The target is the bacterial sulfur carrier protein ThiS, a small protein that carries sulfur for thiamin biosynthesis. The site to be covered is chemically mixed. Strand residues Ala52, Val53, Ile59, Val79 and Phe81, with Val82 beside them, offer a nonpolar surface. Around it sit two acids, Glu54 and Glu77, and two bases, Arg61 and Arg62, while loops at Asn24 and Gly57 expose backbone. A binder must therefore bury greasy side chains while placing charges of the right sign at the right edge.

Target sequence: MTTRLDSPLPQSPALDGEREIRLNGAPHRIPPSVGTLLQLVESVGCDPRAVAVEVNGAIVRRANLALTAVGAGDSVEIVRFVQGG

The starting binder, a 92-residue helical minibinder, is the first reference. Its second and third helices face the target.

Starting binder sequence: PDRRARRALRRLIAFLAGEPEELRRQGRMATRVFEAIARGATLELLETFRALLHTVAAHLSPEGRRAVAELLRVLRGWVEREKRRVRARMNQ

Modelled complex:
């Protein structure tokens, strides 16, 4: 890590520290500000109450989205479902 | 019981094979949720499975929707059983 303090706070994700994941089968870059699956779900415009999320083959329950880190090389599937009531 | 549900799920996935990738992805997610239910059902997993089945059905022919209906019938029994289990735990 060679960053000096002229990068003090988590910087704009688009400028620095982006990581690449596979999202729904395609390369997807995420900024440093997106550190959890919940933030990822929100960053792509999805309602976390209306999606199913899988990371590296394992289903992540809704309550755990905010507790689950997303990092470089992860394979994430996000599937939106329409209401069921 | 699981055998019937697995058979219906395989049939559903076969109906999706010729569909766009987005719909096939929904089928794969439903399969993963089904597998998670088999390892340890929870009401959240059961509700997620139900919602995925309804979502997939909205894009299928009537024939495909019948396969979904079979899965939904099995799921109803699982949901009722899990609700009773959760209620019993709350009383302990």

Every structure and outcome described here is a model's prediction, not a laboratory measurement.

### Q26R/E44N/L45K/T48S

Four substitutions fall on the two interface helices. In the reference, binder Gln26 packs against target Val79, and Glu44 packs against target Arg61 and hydrogen-bonds to the backbone of Arg62. Leu45 and Thr48 make only light contact, the first with target Ile59 and Arg61, the second with Ala52 and Phe81. Following Q26R/E44N/L45K/T48S, this binder is predicted to bind the target far more weakly, so the starting design remains the reference. The model settles on no reliable placement, so new contacts cannot be read. One plausible factor is charge: Asn44 gives up a negative charge and Lys45 adds a positive one near the target's arginines.

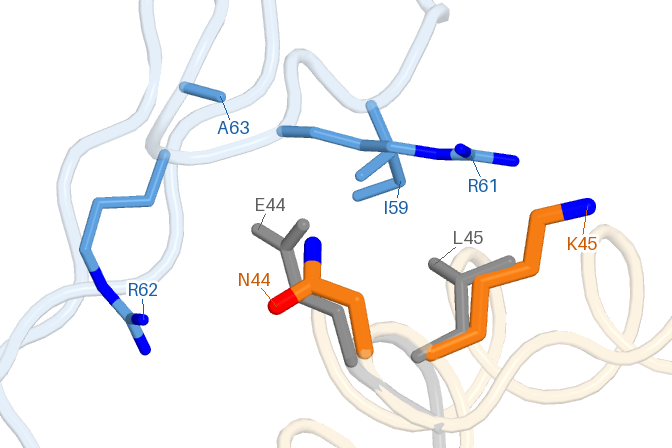
Binder substitutions E44N and L45K, old side chains in gray and new ones in orange, laid onto the earlier pose near target Ile59, Arg61, Arg62 and Ala63 in blue. Dashes in these pictures mark polar contacts in a single prediction; only those that persist from model to model count as bonds in the text.

### H54N

Binder His54 lies on helix 3 but has no lasting contact with the target. Following H54N, the binder–target complex shows essentially unchanged predicted binding, and the reference stays as it was. Asn54 makes no lasting contact either, which fits a swap of one polar side chain for another away from the interface.

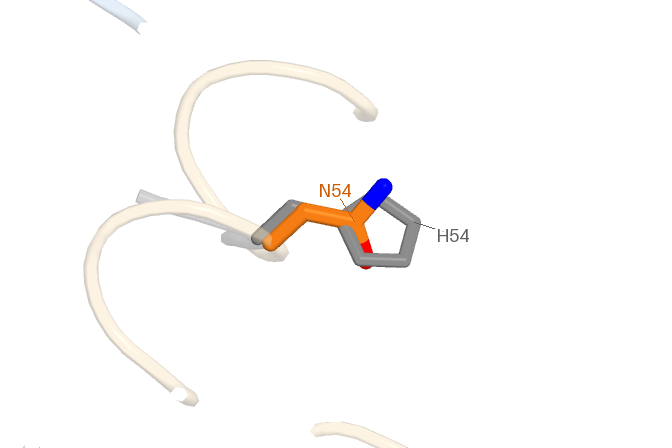
Binder substitution H54N, with no target residue close enough to be drawn.

### L45R

This variant changes helix 3 at one position, where Leu45 lightly touches target Ile59 and Arg61. By the model's reckoning, the L45R variant is a far weaker binder than the running best, which is kept. Arg45 holds no steady contact with the target. The likely reason is that a nonpolar side chain gives way to a positive one beside Arg61, which carries the same charge.

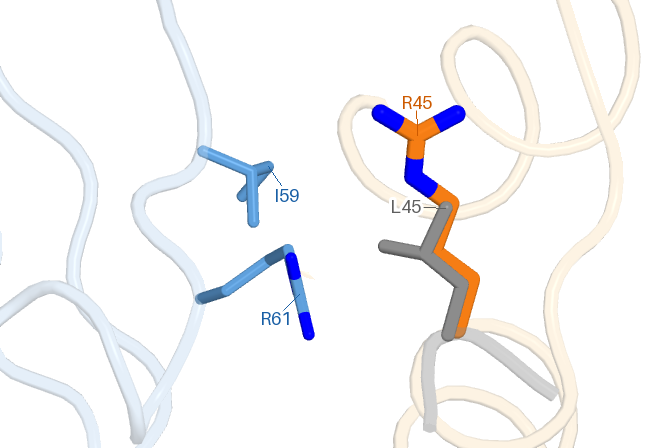
Binder substitution L45R near target Ile59 and Arg61.

### M29Y/R32K/V33F/T42Y

Three of these substitutions are on helix 2. Met29 packs across target Ala52, Val53, Glu54, Glu77 and Val79; Arg32 packs on Glu54 and Ile59 and forms a salt bridge with Glu54; Val33 packs on Ile59. The fourth, Thr42, sits in a loop and grazes target Arg61. It seems that the M29Y/R32K/V33F/T42Y variant binds the target much less strongly than the running best, and the reference is unchanged. The predicted pose is too uncertain to interpret. Bulky, rigid aromatics may fit poorly where Met29 and Val33 were, but the four effects cannot be separated.

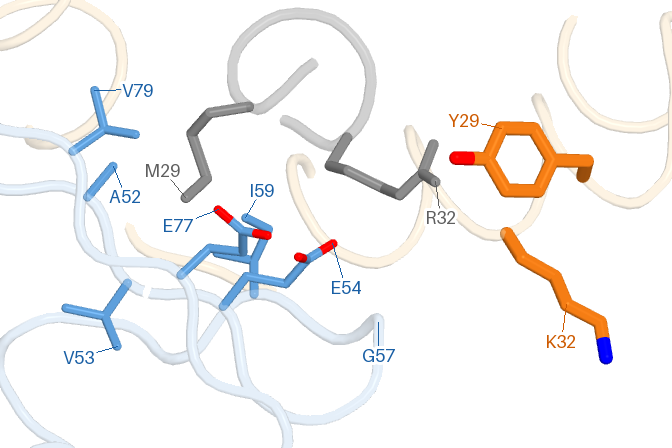
Binder substitutions M29Y and R32K, laid onto the earlier pose near target Ala52, Val53, Glu54, Gly57, Ile59, Glu77 and Val79.

### M29H/E44A/L45E/R50N

Met29 is again replaced, along with three helix 3 residues: Glu44, which engages target Arg61 and Arg62; Leu45, lightly placed against Ile59 and Arg61; and Arg50, which has no steady contact. Following M29H/E44A/L45E/R50N, this binder is expected to bind the target far more weakly, and the starting design is retained. Again no dependable pose emerges. Histidine is more polar than methionine, which probably suits the nonpolar surface less well, though the other changes may matter as much.

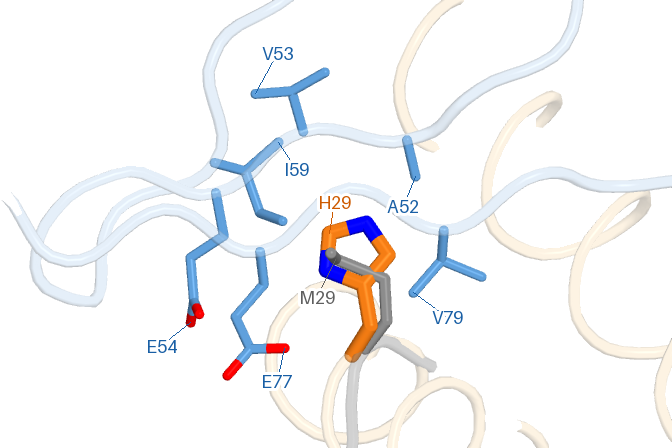
Binder substitution M29H, laid onto the earlier pose near target Ala52, Val53, Glu54, Ile59, Glu77 and Val79.

### R4L/T42D/H54N/V68T

Only one of these four positions touches the target in the reference: loop residue Thr42, which grazes Arg61. Arg4 on helix 1, His54 on helix 3 and Val68 on helix 4 have no steady contact. Following R4L/T42D/H54N/V68T, the binder–target complex shows improved predicted binding, and this variant becomes the new reference. Asp42 now forms a salt bridge with target Arg61, and Asn54 comes lightly near Gly85. Elsewhere, Gln26 gains a hydrogen bond to the backbone of Arg80, and Leu45 packs on Arg61. The new acid–base pair is a natural candidate for the gain, but T42D was not tested alone.

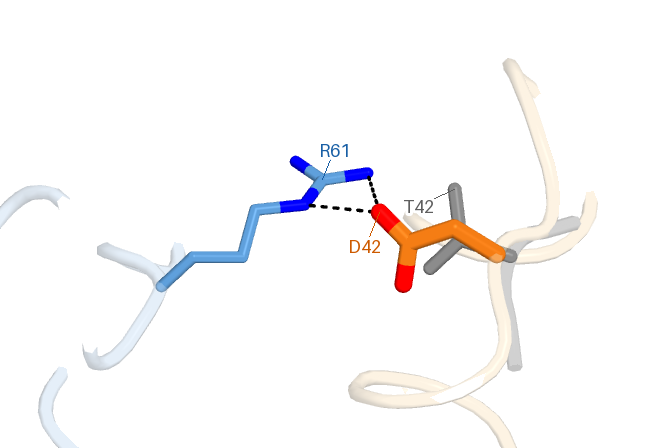
Binder substitution T42D near target Arg61.

### G77A

Binder Gly77, on helix 4, makes no steady contact with the target. By the model's reckoning, the G77A variant is a weaker binder than the running best, so the reference with Asp42 stays. Ala77 does not reach the target either, yet Glu44 loses its packing on target Arg61 and Arg62. The contacts do not show how a change at position 77 leads to that loss.

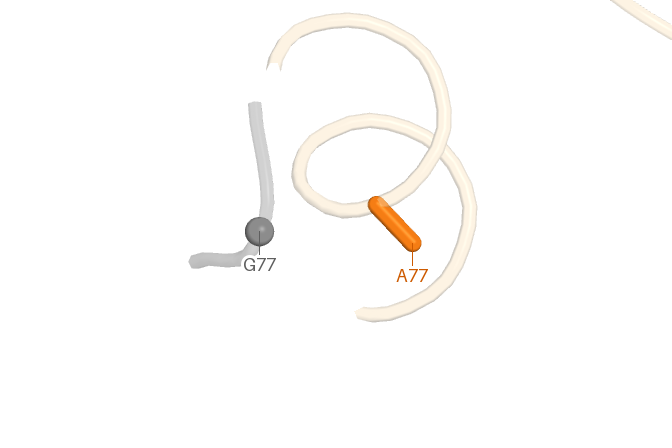
Binder substitution G77A, with no target residue close enough to be drawn.

### R25H

Arg25, on helix 2, hydrogen-bonds to the backbone of target Asn24, packs on Asn24 and Val79, and forms a salt bridge with Glu77. It seems that the R25H variant binds the target far less strongly than the running best, which is carried forward unchanged. His25 still packs on Asn24 and Val79 but has only a hydrogen bond to Glu77. Contacts from Met29, Glu44 and Leu45 also thin out. Histidine is often uncharged near neutral pH, so it is probably a poorer partner for an acid than arginine.

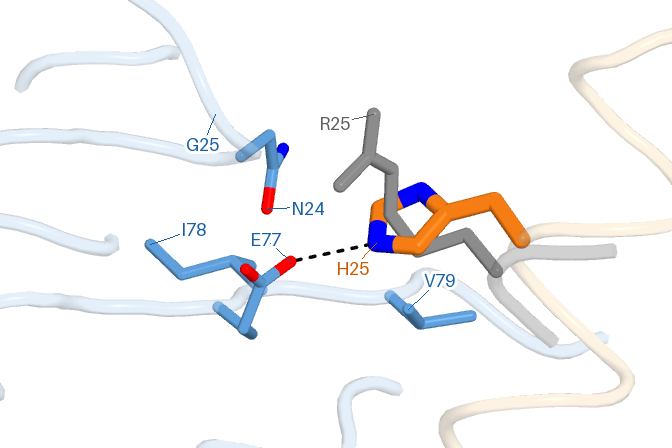
Binder substitution R25H near target Asn24, Gly25, Glu77, Ile78 and Val79.

### R32Y/D42W/E44M/A51Y

Three of these substitutions remove a charge. Arg32 pairs with target Glu54 and packs on it and Ile59; Asp42 pairs with Arg61; Glu44 packs on Arg61 and Arg62 and hydrogen-bonds to the backbone of Arg62. The fourth replaces Ala51, which packs on Phe81. Following R32Y/D42W/E44M/A51Y, this binder is predicted to bind the target much more weakly, and the reference holds. The modelled pose is not trustworthy enough to list contacts. Losing charged partners for Glu54 and Arg61 together is a reasonable explanation, though not a proven one.

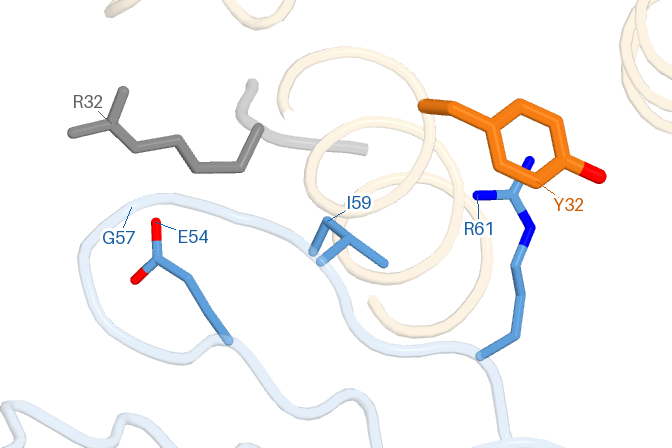
Binder substitution R32Y, laid onto the earlier pose near target Glu54, Gly57, Ile59 and Arg61.

### R25Y/Q26E/V33L/D42N

Here Arg25 again gives up its contacts with target Asn24, Val79 and Glu77. Gln26 packs on Val79 and hydrogen-bonds to the backbone of Arg80, Val33 packs on Ile59, and Asp42 pairs with Arg61. Following R25Y/Q26E/V33L/D42N, the binder–target complex shows severely impaired predicted binding, and the reference is kept. Much of the packing survives: Tyr25 keeps the hydrogen bond to the backbone of Asn24, Glu26 packs on Val79, and Leu33 packs on Ile59. Arg28 even gains a salt bridge with Glu77. But Tyr25 and Asn42 are uncharged, so two salt bridges vanish, which may account for much of the loss.

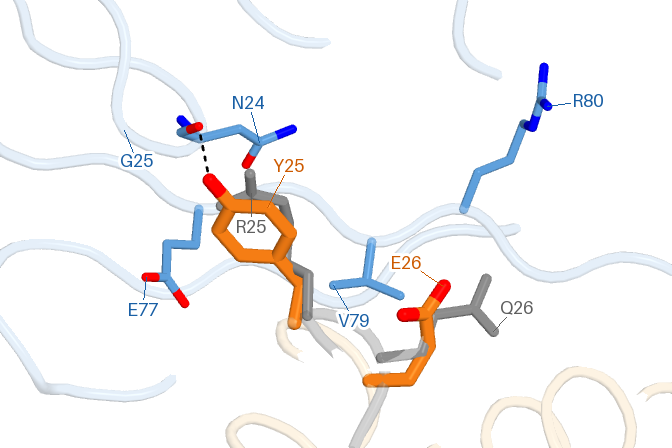
Binder substitutions R25Y and Q26E near target Asn24, Gly25, Glu77, Val79 and Arg80.

### H59T

Binder His59 lies on helix 3 without steady target contact. By the model's reckoning, the H59T variant is a stronger binder than the running best, and it becomes the reference. Thr59 makes no contact itself. Elsewhere, Arg28 pairs with target Glu77, Glu44 pairs with Arg61, and Leu52 packs on Ala52, while Gln26 loses its packing on Val79 and its hydrogen bond to Arg80. The added salt bridges fit the gain, but the contacts do not reveal how Thr59 brings them about.

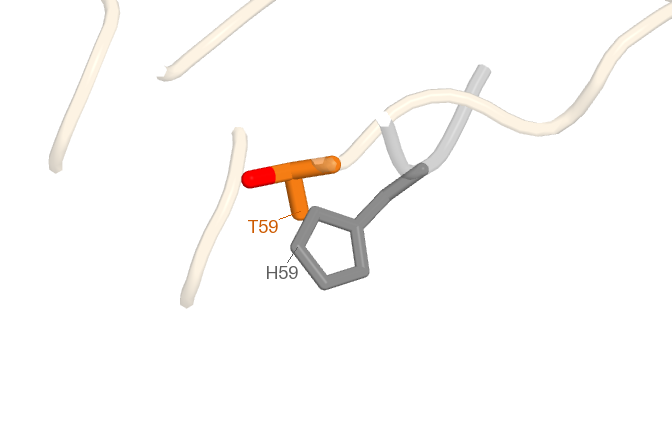
Binder substitution H59T, with the old binder laid onto the new pose and no target residue close enough to be drawn.

### D42Y/E44Y/L52F/T55V

In the new reference, Asp42 and Glu44 both pair with target Arg61, and Glu44 also hydrogen-bonds to the backbone of Arg62. Leu52 packs on Ala52, Val79 and Phe81; Thr55 packs on Phe81 and Val82 and hydrogen-bonds to the backbone of Val82. It seems that the D42Y/E44Y/L52F/T55V variant binds the target far less strongly than the running best, so the reference stands. No firm pose is available. The two tyrosines cannot supply the negative charges they replace, a likely contributor among several.

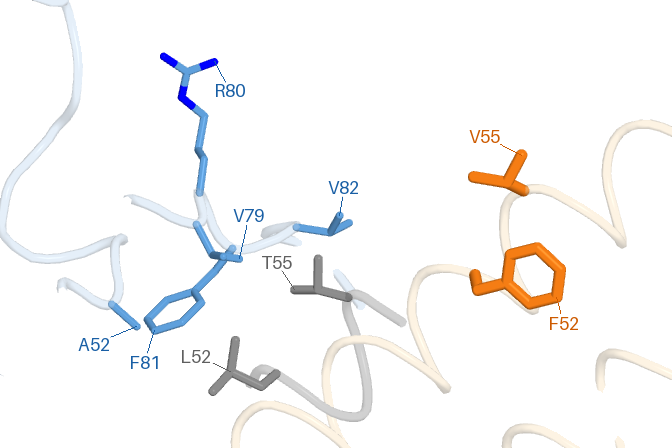
Binder substitutions L52F and T55V, laid onto the earlier pose near target Ala52, Val79, Arg80, Phe81 and Val82.

### Q26F/L45R/T48W/T55Y

Gln26 lightly touches target Val79, Leu45 packs on Arg61, Thr48 packs on Phe81, and Thr55 packs on Phe81 and Val82 while hydrogen-bonding to the backbone of Val82. Following Q26F/L45R/T48W/T55Y, this binder is expected to bind the target far more weakly, and the reference does not change. Its placement is unresolved. Arg45 again sets positive charge near Arg61, and three large aromatics may crowd the interface; their shares cannot be told apart.

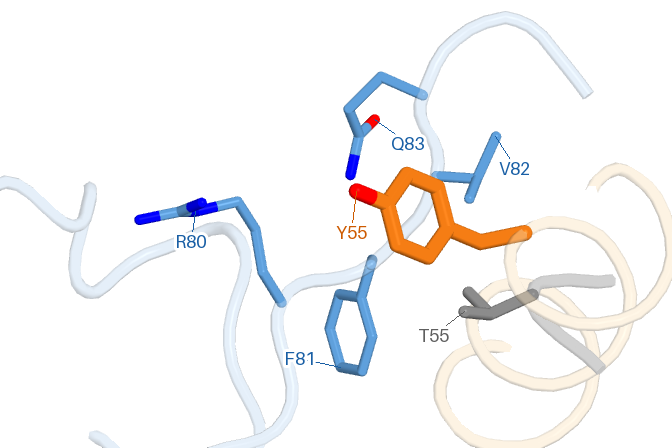
Binder substitution T55Y, laid onto the earlier pose near target Arg80, Phe81, Val82 and Gln83.

### A58L

Ala58, on helix 3, packs on target Val82. Following A58L, the binder–target complex shows severely impaired predicted binding, leaving the reference in place. Leu58 still packs on Val82, but Glu44 loses its salt bridge with Arg61, and Leu52 loses Ala52 and Val79. The bulkier side chain probably costs more in neighboring contacts than it gains in its own.

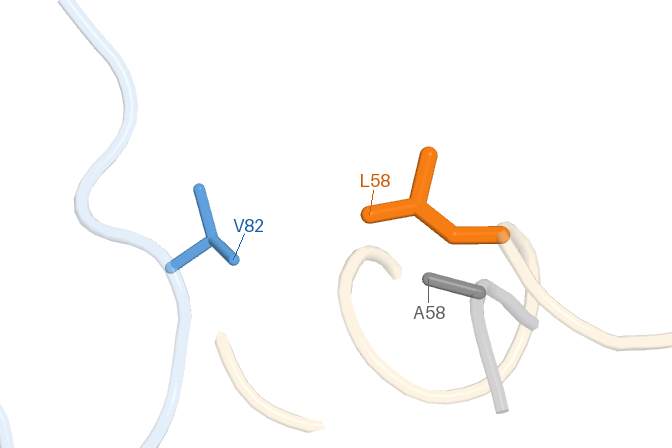
Binder substitution A58L near target Val82.

### E44D

Glu44 pairs with target Arg61 and hydrogen-bonds to the backbone of Arg62. By the model's reckoning, the E44D variant is a far weaker binder than the running best, which is retained. Asp44 pairs with Arg62 instead, and both earlier interactions are gone, as is Arg28's salt bridge with Glu77. Aspartate keeps the charge but is shorter, so reach probably matters here as well as sign.

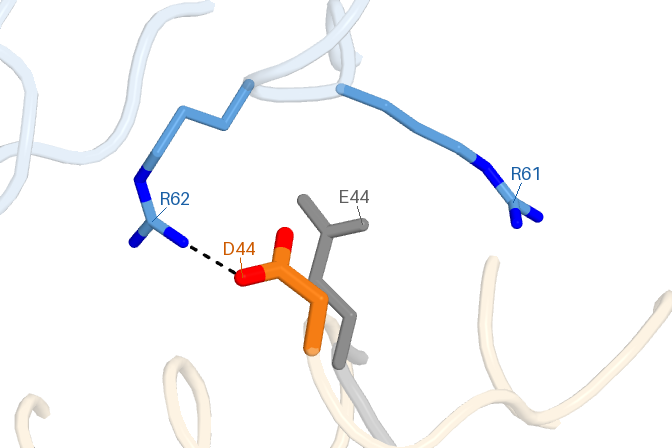
Binder substitution E44D near target Arg61 and Arg62.

### E44K

The same glutamate, with the same two interactions, is now replaced by a base. It seems that the E44K variant binds the target far less strongly than the running best, and the reference remains. Lys44 sits close to target Arg62, which has the same charge, and Thr55 loses its packing on Phe81. Repulsion in place of attraction is the likely reason.

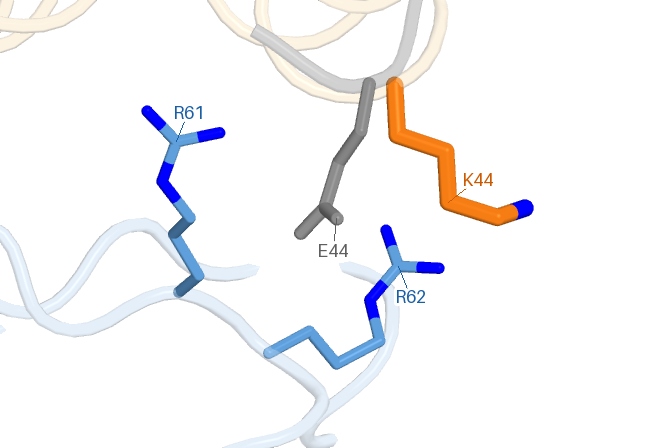
Binder substitution E44K near target Arg61 and Arg62.

### R28V/M29F/E44I/L45F

Arg28 pairs with target Glu77; Met29 packs on Ala52, Val53, Glu54, Ile59, Glu77 and Val79; Glu44 engages Arg61 and Arg62; Leu45 packs on Arg61. Following R28V/M29F/E44I/L45F, this binder is predicted to bind the target much more weakly, and the reference is kept. The model gives no clear pose. Val28 and Ile44 remove charges that faced opposite charges, a probable but unisolated cause.

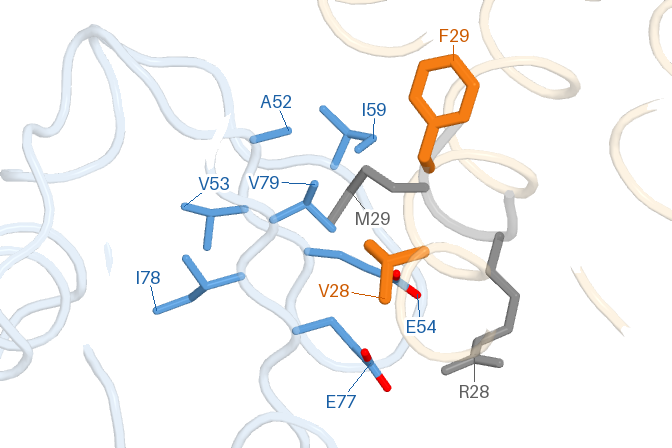
Binder substitutions M29F and R28V, laid onto the earlier pose near target Ala52, Val53, Glu54, Ile59, Glu77, Ile78 and Val79.

### Q26P/R32H/E44Y/L52Q

Gln26 grazes target Val79. Arg32 pairs with Glu54, hydrogen-bonds to the backbone of Gly57, and packs on Gly57 and Ile59. Glu44 engages Arg61 and Arg62, and Leu52 packs on Ala52, Val79 and Phe81. Following Q26P/R32H/E44Y/L52Q, the binder–target complex shows severely impaired predicted binding, so the reference persists. Contacts cannot be assigned with confidence. Proline commonly disrupts helices, which may add to the loss of charged and nonpolar side chains.

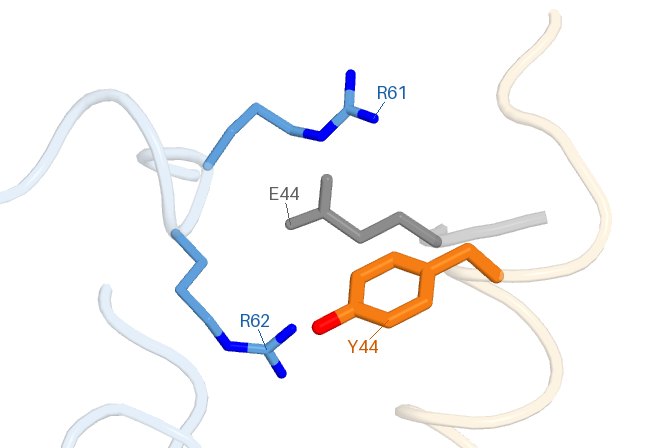
Binder substitution E44Y, laid onto the earlier pose near target Arg61 and Arg62.

### R32I

Arg32 is now replaced alone, with the same contacts to target Glu54, Gly57 and Ile59 at stake. By the model's reckoning, the R32I variant is a far weaker binder than the running best, and the reference is not replaced. Ile32 packs only on Glu54, and Glu44 loses its salt bridge with Arg61. A nonpolar side chain can neither pair with an acid nor hydrogen-bond to backbone, which probably explains much of the loss.

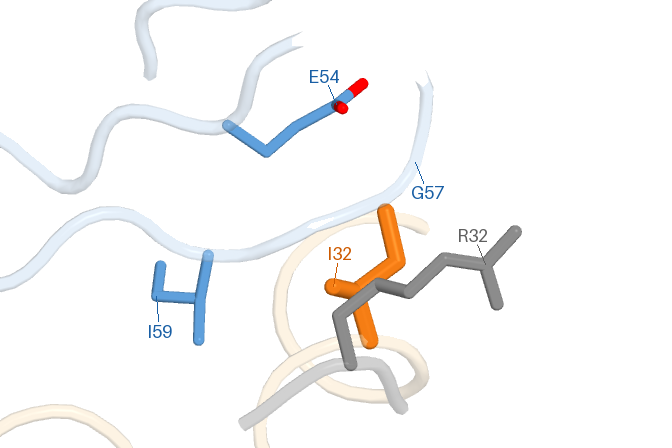
Binder substitution R32I near target Glu54, Gly57 and Ile59.

### The best design

The overall best is the H59T variant, which carries R4L, T42D, H54N, V68T and H59T relative to the start. It is predicted to bind far more strongly than the starting design, with a confidently modelled interface.

Final binder sequence: PDRLARRALRRLIAFLAGEPEELRRQGRMATRVFEAIARGADLELLETFRALLNTVAATLSPEGRRATAELLRVLRGWVEREKRRVRARMNQ

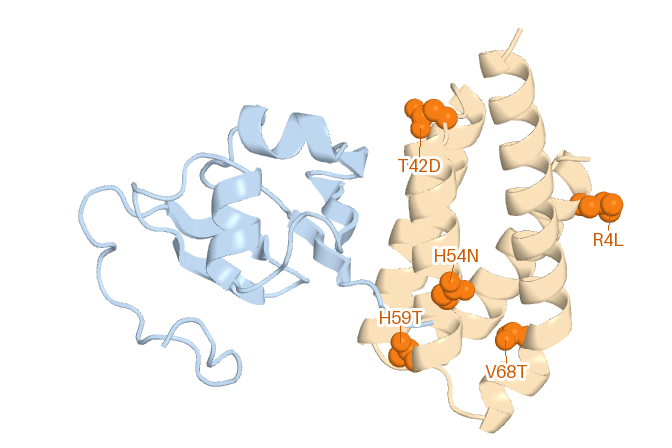
The whole final complex, target in pale blue and binder in pale orange, with side chains that differ from the start shown as orange spheres.

### What this target wants from a binder

The predictions favor positive charge on helix 2, facing the target's Glu54 and Glu77. Arg25 and Arg32 have the clearest support, since R25H and R32I are each costly alone; Arg28 appears to help, but was replaced only in company. Near target Arg61 and Arg62 they favor negative charge. Glu44 is the firmest case: neither shorter aspartate nor lysine substitutes for it. Asp42 is promising, though its benefit was never isolated.

Between these charges, the site favors nonpolar side chains that fit. Leu45 should not become arginine. Met29 and Leu52 cover much of the nonpolar surface, but their replacements were tested only in combinations, so their individual importance is an inference. Ala58 should stay small. Thr55 combines packing with a hydrogen bond to the backbone of Val82 and looks worth keeping, with the same caution.

What to avoid, then, is positive charge beside the arginines, loss of the arginines facing the acids, and added bulk at position 58. Positions away from the interface deserve testing too: H54N changes little, G77A hurts and H59T helps, and the contacts alone would not have foretold which.